Researcher: A cysteine sits in a helix at one end of this site on Prp, the ribosomal-processing cysteine protease of Lapidilactobacillus. The binder is a nanobody.

The target sequence is MIQVVLHHEGDLTTPIDGYRIYGHANYAEKGQDIVCAAVSVLSVTITDELEAPIIESHSDNTLGVTQFKDCPENRVLINALEHGLRSIQRDYGGFIAVNDATGGW

The starting nanobody is QVQLQESGGGLVQSGGSLRLSCAASRNIDDFLSIGWYRQAPGNQRELVASISSNGETDYVDSVKGRFTISRDIAENTVYLQMNSLNPEDTAVYYCKGALEFMFAAINYWGKGTQVTVSS

Co-folded model of the target and the binder:
């Protein structure tokens, strides 16, 4: 299952200030997994467009993104990321989990 | 954290040569590809050359036959040998490393090194 953590700067009503995506969907065999394909292209594309992020990537298939600038352009990108990931979860709920976090990660 | 450090930029006369280095903070075999991009004032950043994990290379047409990308796995370093330089090669040169994330790649960028070619 793909794990998504959407981190909020305060309570859950405040803007997302970071995200972590890791694991495998296991929807299909490697090269055929449309859930992994959708999540990876969406998350990487949004990450590449953010202004001033701190990006952590590990060989264990983890993407962590933090400390991006608080600006209207980044807010739009983060909203698109959230909506896309939650849309994938609605259609593929056994293969991706989207969770919200506050405080420490 | 992944870090890429460029070096080797500078001022050179037309027809001259420079060698750029990109030192990585992790094993360069972990990258799907490492490449060089350049950006001149007023232009978009463009691919110059890249080398994939299997050693395959790619070049923009304007540098073919003049530039050579190579890597030294033991030193975790990728090189761009630039020969027959002309003023149109003047730009900031950036190293980019692409790390696999599922079916996509996370892109890491160096801070850039200036190359200036005088006529």
């Amino acid at each position: 299952m793909i794990q998504v953590v959407l981190h909020h700067e305060g309570d859950l009503t405040t803007p997302i200030d970071g995200y972590r995506i890791y694991g495998h969907a296991n929807y299909a065999e490697k090269g055929q997994d449309i859930v992994c394909a959708a999540v990876s292209v969406l998350s990487v594309t949004i990450t590449d467009e953010l202004e001033a992020p701190i990006i952590e990537s590990h060989s264990d298939n983890t993407l962590g993104v933090t400390q991006f600038k608080d600006c209207p352009e980044n807010r739009v990108l983060i909203n698109a990321l959230e909506h896309g990931l939650r849309s994938i979860q609605r259609d593929y709920g056994g293969f991706i989990a989207v969770n919200d976090a506050t405080g420490g990660w | 954290q992944v870090q890429l450090q460029e070096s080797g930029g500078g001022l050179v006369q037309s027809g001259g040569s420079l060698r750029l280095s990109c030192a990585a903070s992790r094993n360069i075999d972990d990258f799907l590809s490492i490449g060089w991009y350049r950006q001149a004032p007023g232009n978009q950043r463009e691919l110059v050359a890249s080398i994939s994990s299997n050693g395959e290379t790619d070049y923009v047409d304007s540098v073919k036959g003049r530039f050579t990308i190579s890597r030294d796995i033991a030193e975790n370093t990728v090189y761009l040998q630039m020969n027959s330089l002309n003023p149109e090669d003047t730009a900031v040169y950036y190293c980019k490393g692409a790390l696999e994330f599922m079916f996509a790649a996370i892109n890491y960028w160096g801070k850039g090194t200036q190359v200036t070619v005088s006529s």

Modeller: All structures and binding outcomes here come from computation rather than measurement. Numbering runs sequentially along each chain, without an antibody scheme. Replacements are in the nanobody, and the partners they touch belong to the target. The baseline is the best design so far.

Researcher: In CDR3, Phe101 nestles among target Ile21, Ser40, Val44, Asn61, Thr62 and Leu63. Ile106 touches Ile55 and Leu63, Asn107 grazes Asp48 and Ile55, and Tyr108 meets Ile55. Would p.Phe101Ser, p.Ile106Glu, p.Asn107Tyr and p.Tyr108Leu together raise or lower predicted binding?

Modeller: Lower it sharply, with no reliable pose. Putting polar groups against a greasy surface is a plausible cause.

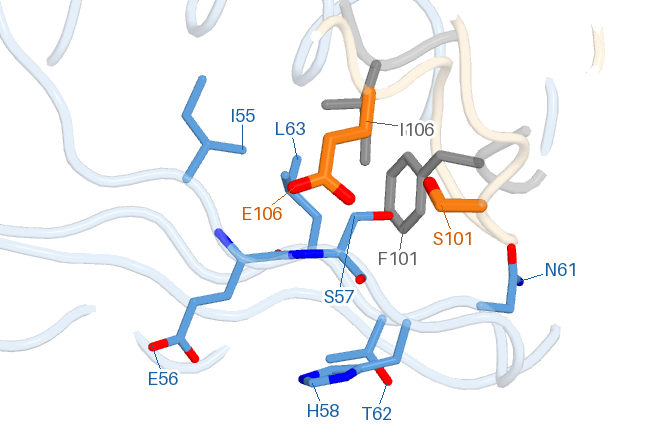
The p.Phe101Ser and p.Ile106Glu replacements are overlaid on the earlier pose near Ile55, Asn61 and Leu63, with old side chains gray, new ones orange and target residues blue. Dashes in these pictures mark polar contacts in a single prediction; the text goes by what most predictions agree on, which may be fewer bonds.

Researcher: Phe31 in CDR1 has no steady partner, and Ala105 in CDR3 only brushes Val44. Verdict on p.Phe31Tyr with p.Ala105Gly?

Modeller: Beneficial, as predicted binding goes, and this becomes the baseline. Neither position changes its contacts, though the nanobody's Asn107 settles against Asp48. Glycine may let the loop relax, but the contacts offer little explanation.

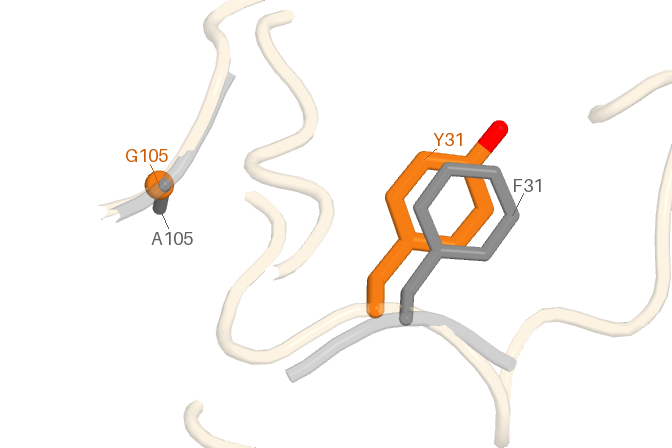
The p.Ala105Gly and p.Phe31Tyr replacements appear with no target residue close enough to draw.

Researcher: Phe101 keeps its pocket. Met102 touches Ile2, Cys36 and Ser40, and its backbone hydrogen-bonds to Asn61. Gly105 skims Val44, and Asn107 hydrogen-bonds to Asp48. Tell me whether a mutant with p.Phe101Ser, p.Met102Tyr, p.Gly105Phe and p.Asn107Tyr gains or loses affinity.

Modeller: It loses much of its predicted affinity and cannot be placed confidently. An emptied pocket and added bulk nearby could both contribute.

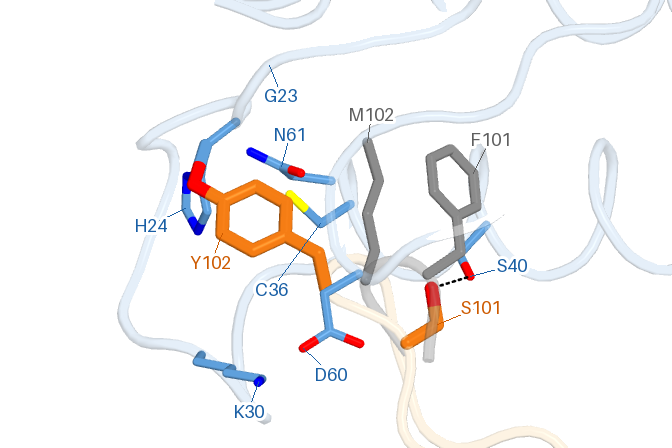
The p.Met102Tyr and p.Phe101Ser replacements are shown with target Cys36, Ser40 and Asn61.

Researcher: Phe101 is unchanged, and Ile106 rests on Leu63. True or false: p.Phe101Tyr with p.Ile106Leu strengthens binding.

Modeller: False; predicted binding weakens, and the pose is uncertain. Burying a hydroxyl may be costly, though the two replacements cannot be separated.

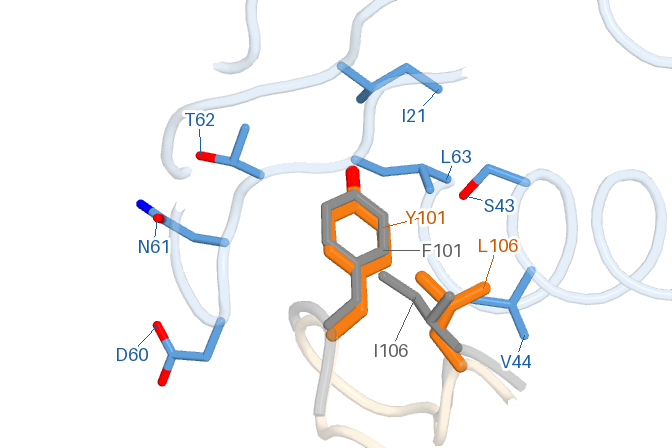
The p.Phe101Tyr and p.Ile106Leu replacements are shown with target Ile21, Val44 and Leu63.

Researcher: Leu99 and Glu100 in CDR3 lack steady partners. Phe103 touches Gly31, Asp33, Cys36 and Ala37, with a backbone hydrogen bond to Ser40, and Ile106 meets Leu63. Would p.Leu99Trp, p.Glu100Ser, p.Phe103Leu and p.Ile106Leu be expected to raise or lower binding?

Modeller: Raise it greatly, and all four enter the baseline. The pose shifts. Trp99 covers Val44, Thr47 and Leu63, and Ser100's backbone bonds to Ser57. Leu103 meets Lys30, Cys36 and Ala37 and keeps the Ser40 bond, while Leu106 reaches Val44 and Asp48. Framework Gln1 gains bonds to Asp48 and Glu49, although the Met102–Asn61 and Asn107–Asp48 bonds go. The broad indole plausibly buries more nonpolar surface, but the credit belongs to the set.

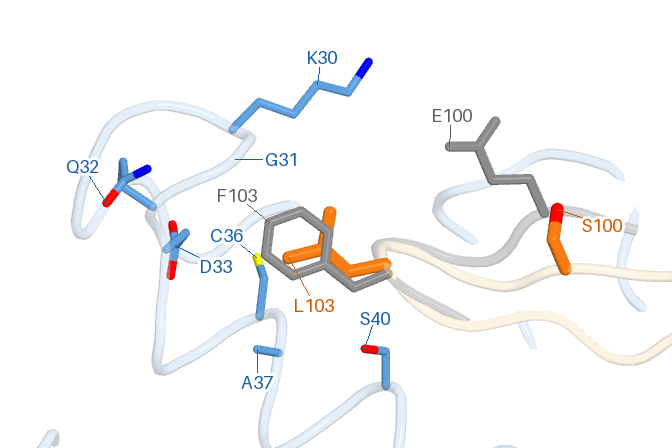
The p.Phe103Leu and p.Glu100Ser replacements are shown with target Lys30, Cys36, Ala37 and Ser40.

Researcher: Trp99, Leu103 and Leu106 hold those contacts, while the nanobody's Asp58 in CDR2 has none. Verdict on p.Asp58Glu, p.Trp99Leu, p.Leu103Gly and p.Leu106Val?

Modeller: Strongly detrimental in the prediction. The pose moves, and Gln1 loses its bonds. Leu99 only grazes His58, Gly103 brushes Asp60, Val106 meets Val44 and His58, and Glu58 stays free. Three smaller side chains probably leave the helix poorly covered.

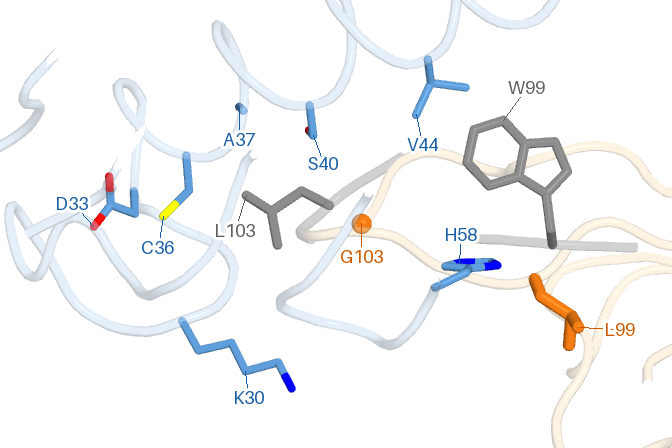
The p.Leu103Gly and p.Trp99Leu replacements are shown with target Cys36, Ala37, Val44 and His58.

Researcher: Ser100 bonds to Ser57 through its backbone. Does p.Ser100Asn alone gain or lose affinity?

Modeller: It loses heavily, by prediction. The backbone bond moves to His58, and the nanobody loses its bonds from Gln1 to Glu49 and from Asn27 to Ile55. A larger side chain here may push the loops out of alignment with the target strand.

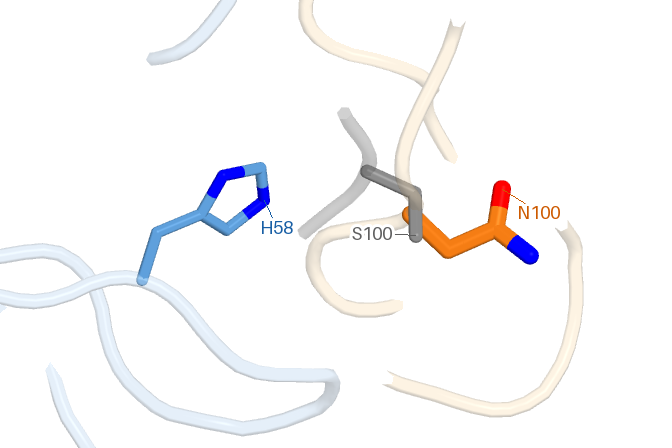
The p.Ser100Asn replacement is shown with target His58.

Researcher: Asn27 in CDR1 hydrogen-bonds to the backbone of Ile55. True or false: p.Asn27Pro strengthens binding.

Modeller: False; computed binding is far weaker. Pro27 has no steady partner. Proline cannot donate a hydrogen bond and restricts the loop, and either could explain the loss.

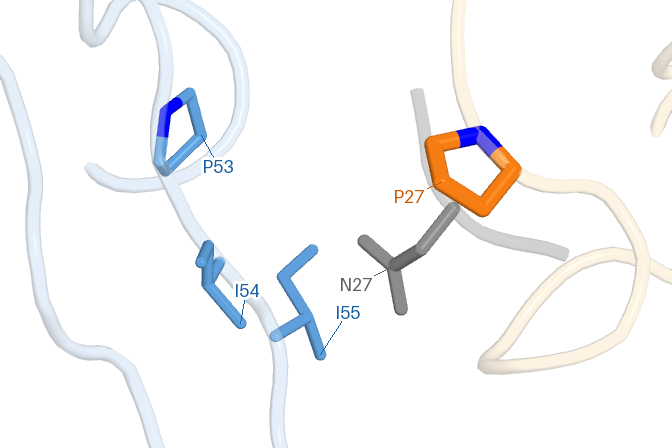
The p.Asn27Pro replacement is shown with target Pro53, Ile54 and Ile55.

Researcher: Neighbouring Arg26 forms a salt bridge with Asp48, bonds to the backbones of Asp48 and Leu50, and leans on Pro53. Would p.Arg26Trp raise or lower predicted binding?

Modeller: Lower it substantially. Trp26 lies against Pro53 and Ile55, but arginine's polar links vanish, as does Asn27's bond. Nonpolar contact apparently cannot replace a positive group that serves both a carboxylate and backbone carbonyls.

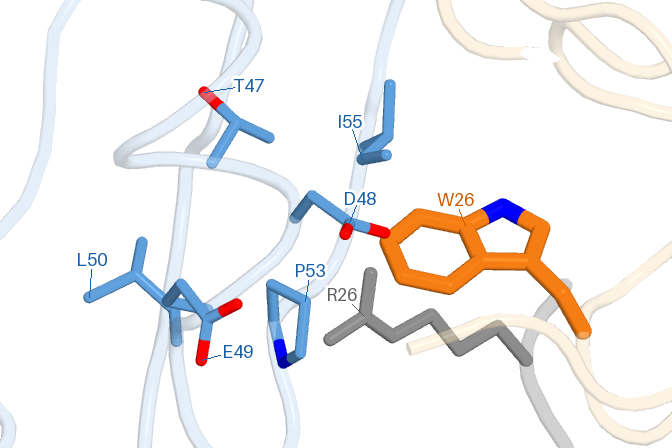
The p.Arg26Trp replacement is shown with target Asp48, Leu50, Pro53 and Ile55.

Researcher: Trp99 covers Val44, Thr47 and Leu63. Met102 touches Ile2, Cys36 and Ser40 and pairs backbones with Asp60. Ala104 meets Ser40, Val41 and Val44, and Leu106 meets Val44 and Asp48. Verdict on p.Trp99Ile, p.Met102Lys, p.Ala104Asn and p.Leu106Tyr?

Modeller: Very detrimental in the prediction, with no dependable pose. Losing the indole while bringing charged and polar groups to nonpolar patches is a likely reason.

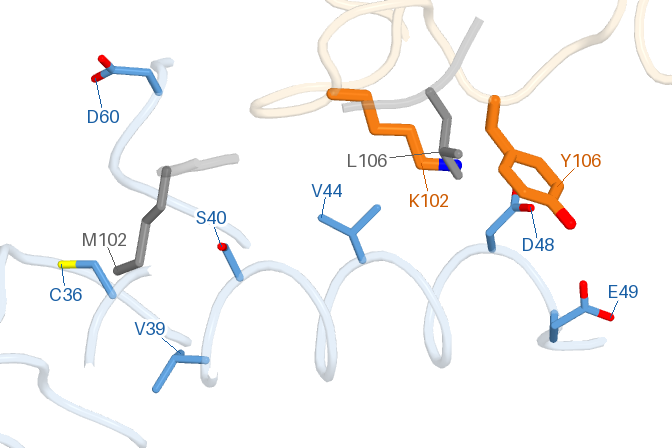
The p.Met102Lys and p.Leu106Tyr replacements are overlaid on the earlier pose near target Cys36, Val44 and Asp48.

Researcher: Asp29 in CDR1 grazes Ile55, Phe101 fills its pocket, Leu103 sits by Cys36 and Ala37, and Tyr108 hydrogen-bonds to Asp48. Tell me whether p.Asp29Asn, p.Phe101Tyr, p.Leu103Asn and p.Tyr108Ser gain or lose affinity.

Modeller: Predicted affinity drops steeply, and the placement is unreliable. Two nonpolar contacts become more polar, and serine is probably too short to reach Asp48.

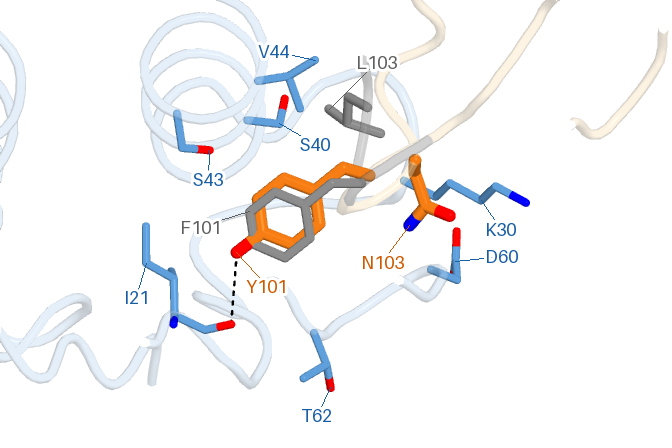
The p.Phe101Tyr and p.Leu103Asn replacements are shown with target Ile21, Lys30 and Val44.

Researcher: Ala104 faces Ser40, Val41 and Val44 on the helix. True or false: p.Ala104Tyr strengthens binding.

Modeller: True, predicted binding improves, and this becomes the baseline. Tyr104 touches the same three residues, presumably covering more of them than a methyl group can. Met102 trades its Asp60 bond for one to Asn61. The gain comes despite the nanobody's Asp30 now lying near the like-charged Glu56.

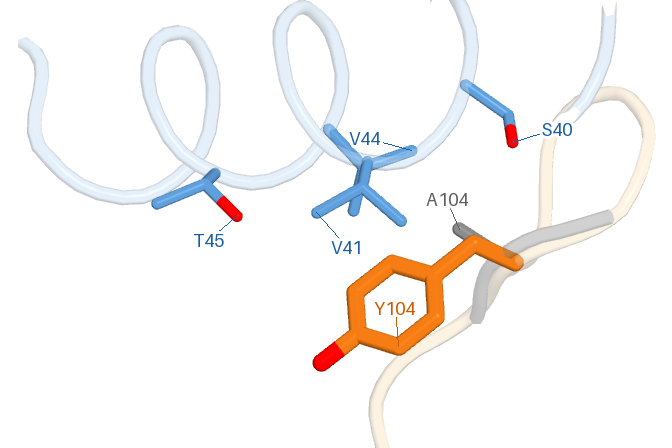
The p.Ala104Tyr replacement is shown with target Ser40, Val41, Val44 and Thr45.

Researcher: Phe101 now contacts Ile21, Ser43, Val44, Asn61, Thr62 and Leu63, and Leu103 contacts Lys30, Cys36 and Ala37. Would p.Phe101Val with p.Leu103Asn be expected to raise or lower binding?

Modeller: Lower it a great deal. The pose shifts, Val101 keeps only Val44 and adds a backbone bond to Ser40, and Asn103 keeps only Lys30. Valine seems too short for the pocket, and asparagine too polar for its patch.

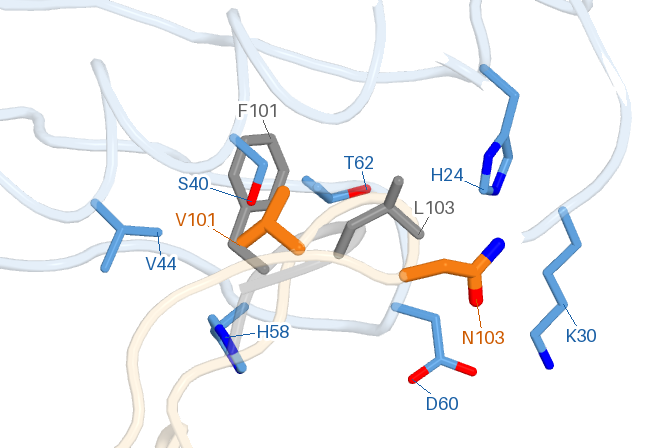
The p.Phe101Val and p.Leu103Asn replacements are shown with target Lys30, Ser40 and Val44.

Researcher: Asn27 bonds to Ile55, which Tyr31 now also touches. Phe101 occupies its pocket and Tyr104 covers the helix. Verdict on p.Asn27Val, p.Tyr31His, p.Phe101Tyr and p.Tyr104Gln?

Modeller: Severely detrimental by prediction, and no trustworthy pose emerges. Removing a hydrogen-bonding amide and altering three aromatic contacts may disturb both loops.

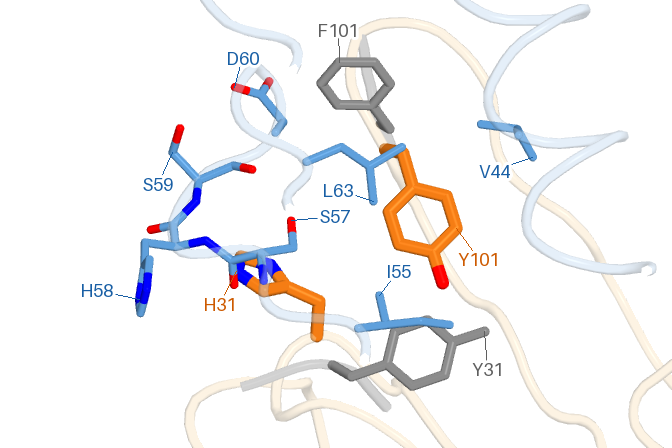
The p.Phe101Tyr and p.Tyr31His replacements are shown with target Val44, Ile55 and Leu63.

Researcher: Asn27 and Tyr31 both engage Ile55. Does p.Asn27Phe with p.Tyr31Ile gain or lose affinity?

Modeller: The computed loss is large. Phe27 lies on Pro53 and Ile55, and Ile31 on Ile55 and His58. However, Asn27's bond, Arg26's salt bridge and Asp30's backbone pairing with Ser57 disappear. This edge seems to reward well-placed polar bonds over extra grease.

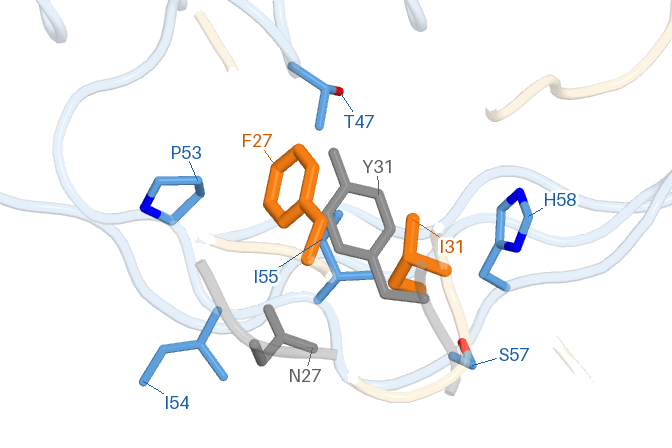
The p.Asn27Phe and p.Tyr31Ile replacements are shown with target Pro53, Ile55 and His58.

Researcher: Arg26 and Tyr108 both bond to Asp48. Asp30 pairs with Ser57 and touches His58, near Glu56, and Phe101 fills its pocket. True or false: p.Arg26Gln, p.Asp30Glu, p.Phe101Tyr and p.Tyr108Phe strengthen binding.

Modeller: False; predicted binding is much weaker. Tyr101 fits and bonds to Ile21's backbone, and Glu30 retains the Ser57 pairing. But Gln26 keeps only Pro53, and Phe108 touches Asp48 without a hydroxyl to bond with. Losing both links to Asp48 may outweigh the new bond.

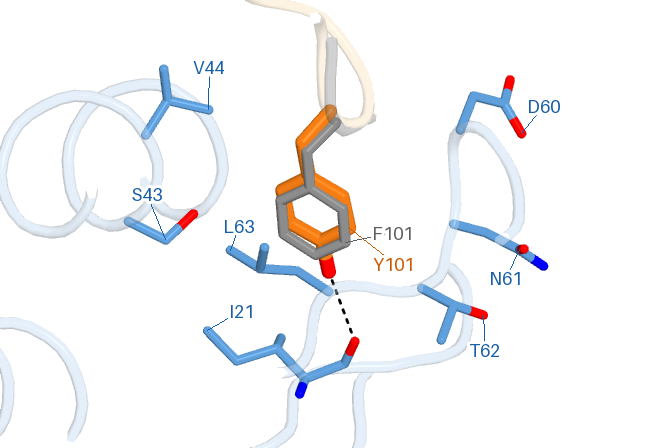
The p.Phe101Tyr replacement is shown with target Ile21, Ser43, Val44 and Leu63.

Researcher: Asn27 bonds to Ile55 and Ser100 to Ser57. Leu103 meets Lys30, Cys36 and Ala37, and Tyr104 lies along the helix. Would p.Asn27Arg, p.Ser100Arg, p.Leu103Ile and p.Tyr104Phe raise or lower predicted binding?

Modeller: Lower it markedly. Ile103 keeps Cys36 and Ala37, and Phe104 keeps its partners, adding a backbone bond to Ser40. Arg27 finds no steady contact, and Arg100 only skims Ser59 and Asp60. The two lost strand bonds are the likelier cause.

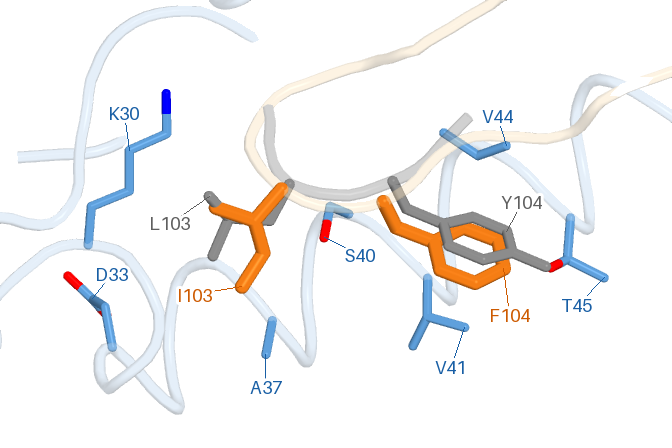
The p.Leu103Ile and p.Tyr104Phe replacements are shown with target Ala37, Ser40, Val41 and Val44.

Researcher: Asp30 pairs backbones with Ser57 and touches His58, with Glu56's negative charge nearby. Verdict on p.Asp30Thr?

Modeller: Detrimental, in the prediction. Thr30 removes the like-charge pairing and bonds to Ile55's backbone. Yet both Asp30's and Ser100's bonds to Ser57 go, along with Arg26's salt bridge. That network seems worth more than relieving the repulsion.

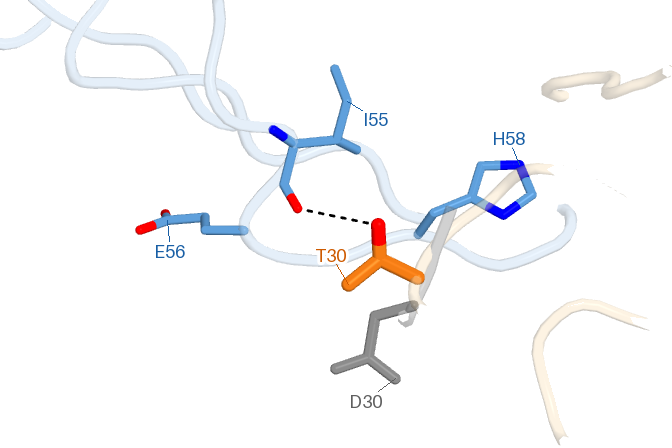
The p.Asp30Thr replacement is shown with target Ile55, Glu56 and His58.

Researcher: Which design comes out best, and what does this target want?

Modeller: The best carries p.Phe31Tyr, p.Leu99Trp, p.Glu100Ser, p.Phe103Leu, p.Ala104Tyr, p.Ala105Gly and p.Ile106Leu. Its interface is modelled confidently, and its predicted binding far exceeds the start's.

Its sequence is QVQLQESGGGLVQSGGSLRLSCAASRNIDDYLSIGWYRQAPGNQRELVASISSNGETDYVDSVKGRFTISRDIAENTVYLQMNSLNPEDTAVYYCKGAWSFMLYGLNYWGKGTQVTVSS

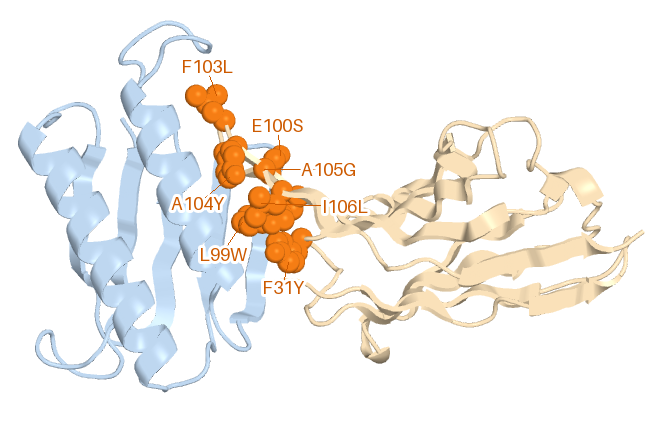
The final complex shows the target in pale blue and the nanobody in pale orange, with side chains that differ from the start as orange spheres.

Modeller: The predictions favor a hydrophobic CDR3, with Trp99, Tyr104 and Leu106 around target Val44, Phe101 between Ile21 and Leu63, and Met102 and Leu103 toward the helix's Cys36 end. Of these, only Tyr104 is supported by a single replacement.

They also favor precise polar partners alongside: positive Arg26 and the Tyr108 hydroxyl for target Asp48, Gln1 for Glu49, the Asn27 amide for Ile55's backbone, and Asp30 and a small Ser100 for Ser57. They disfavor shrinking the hydrophobic side chains or swapping them for small polar or charged ones, enlarging position 100, and trading CDR1's polar bonds for nonpolar bulk.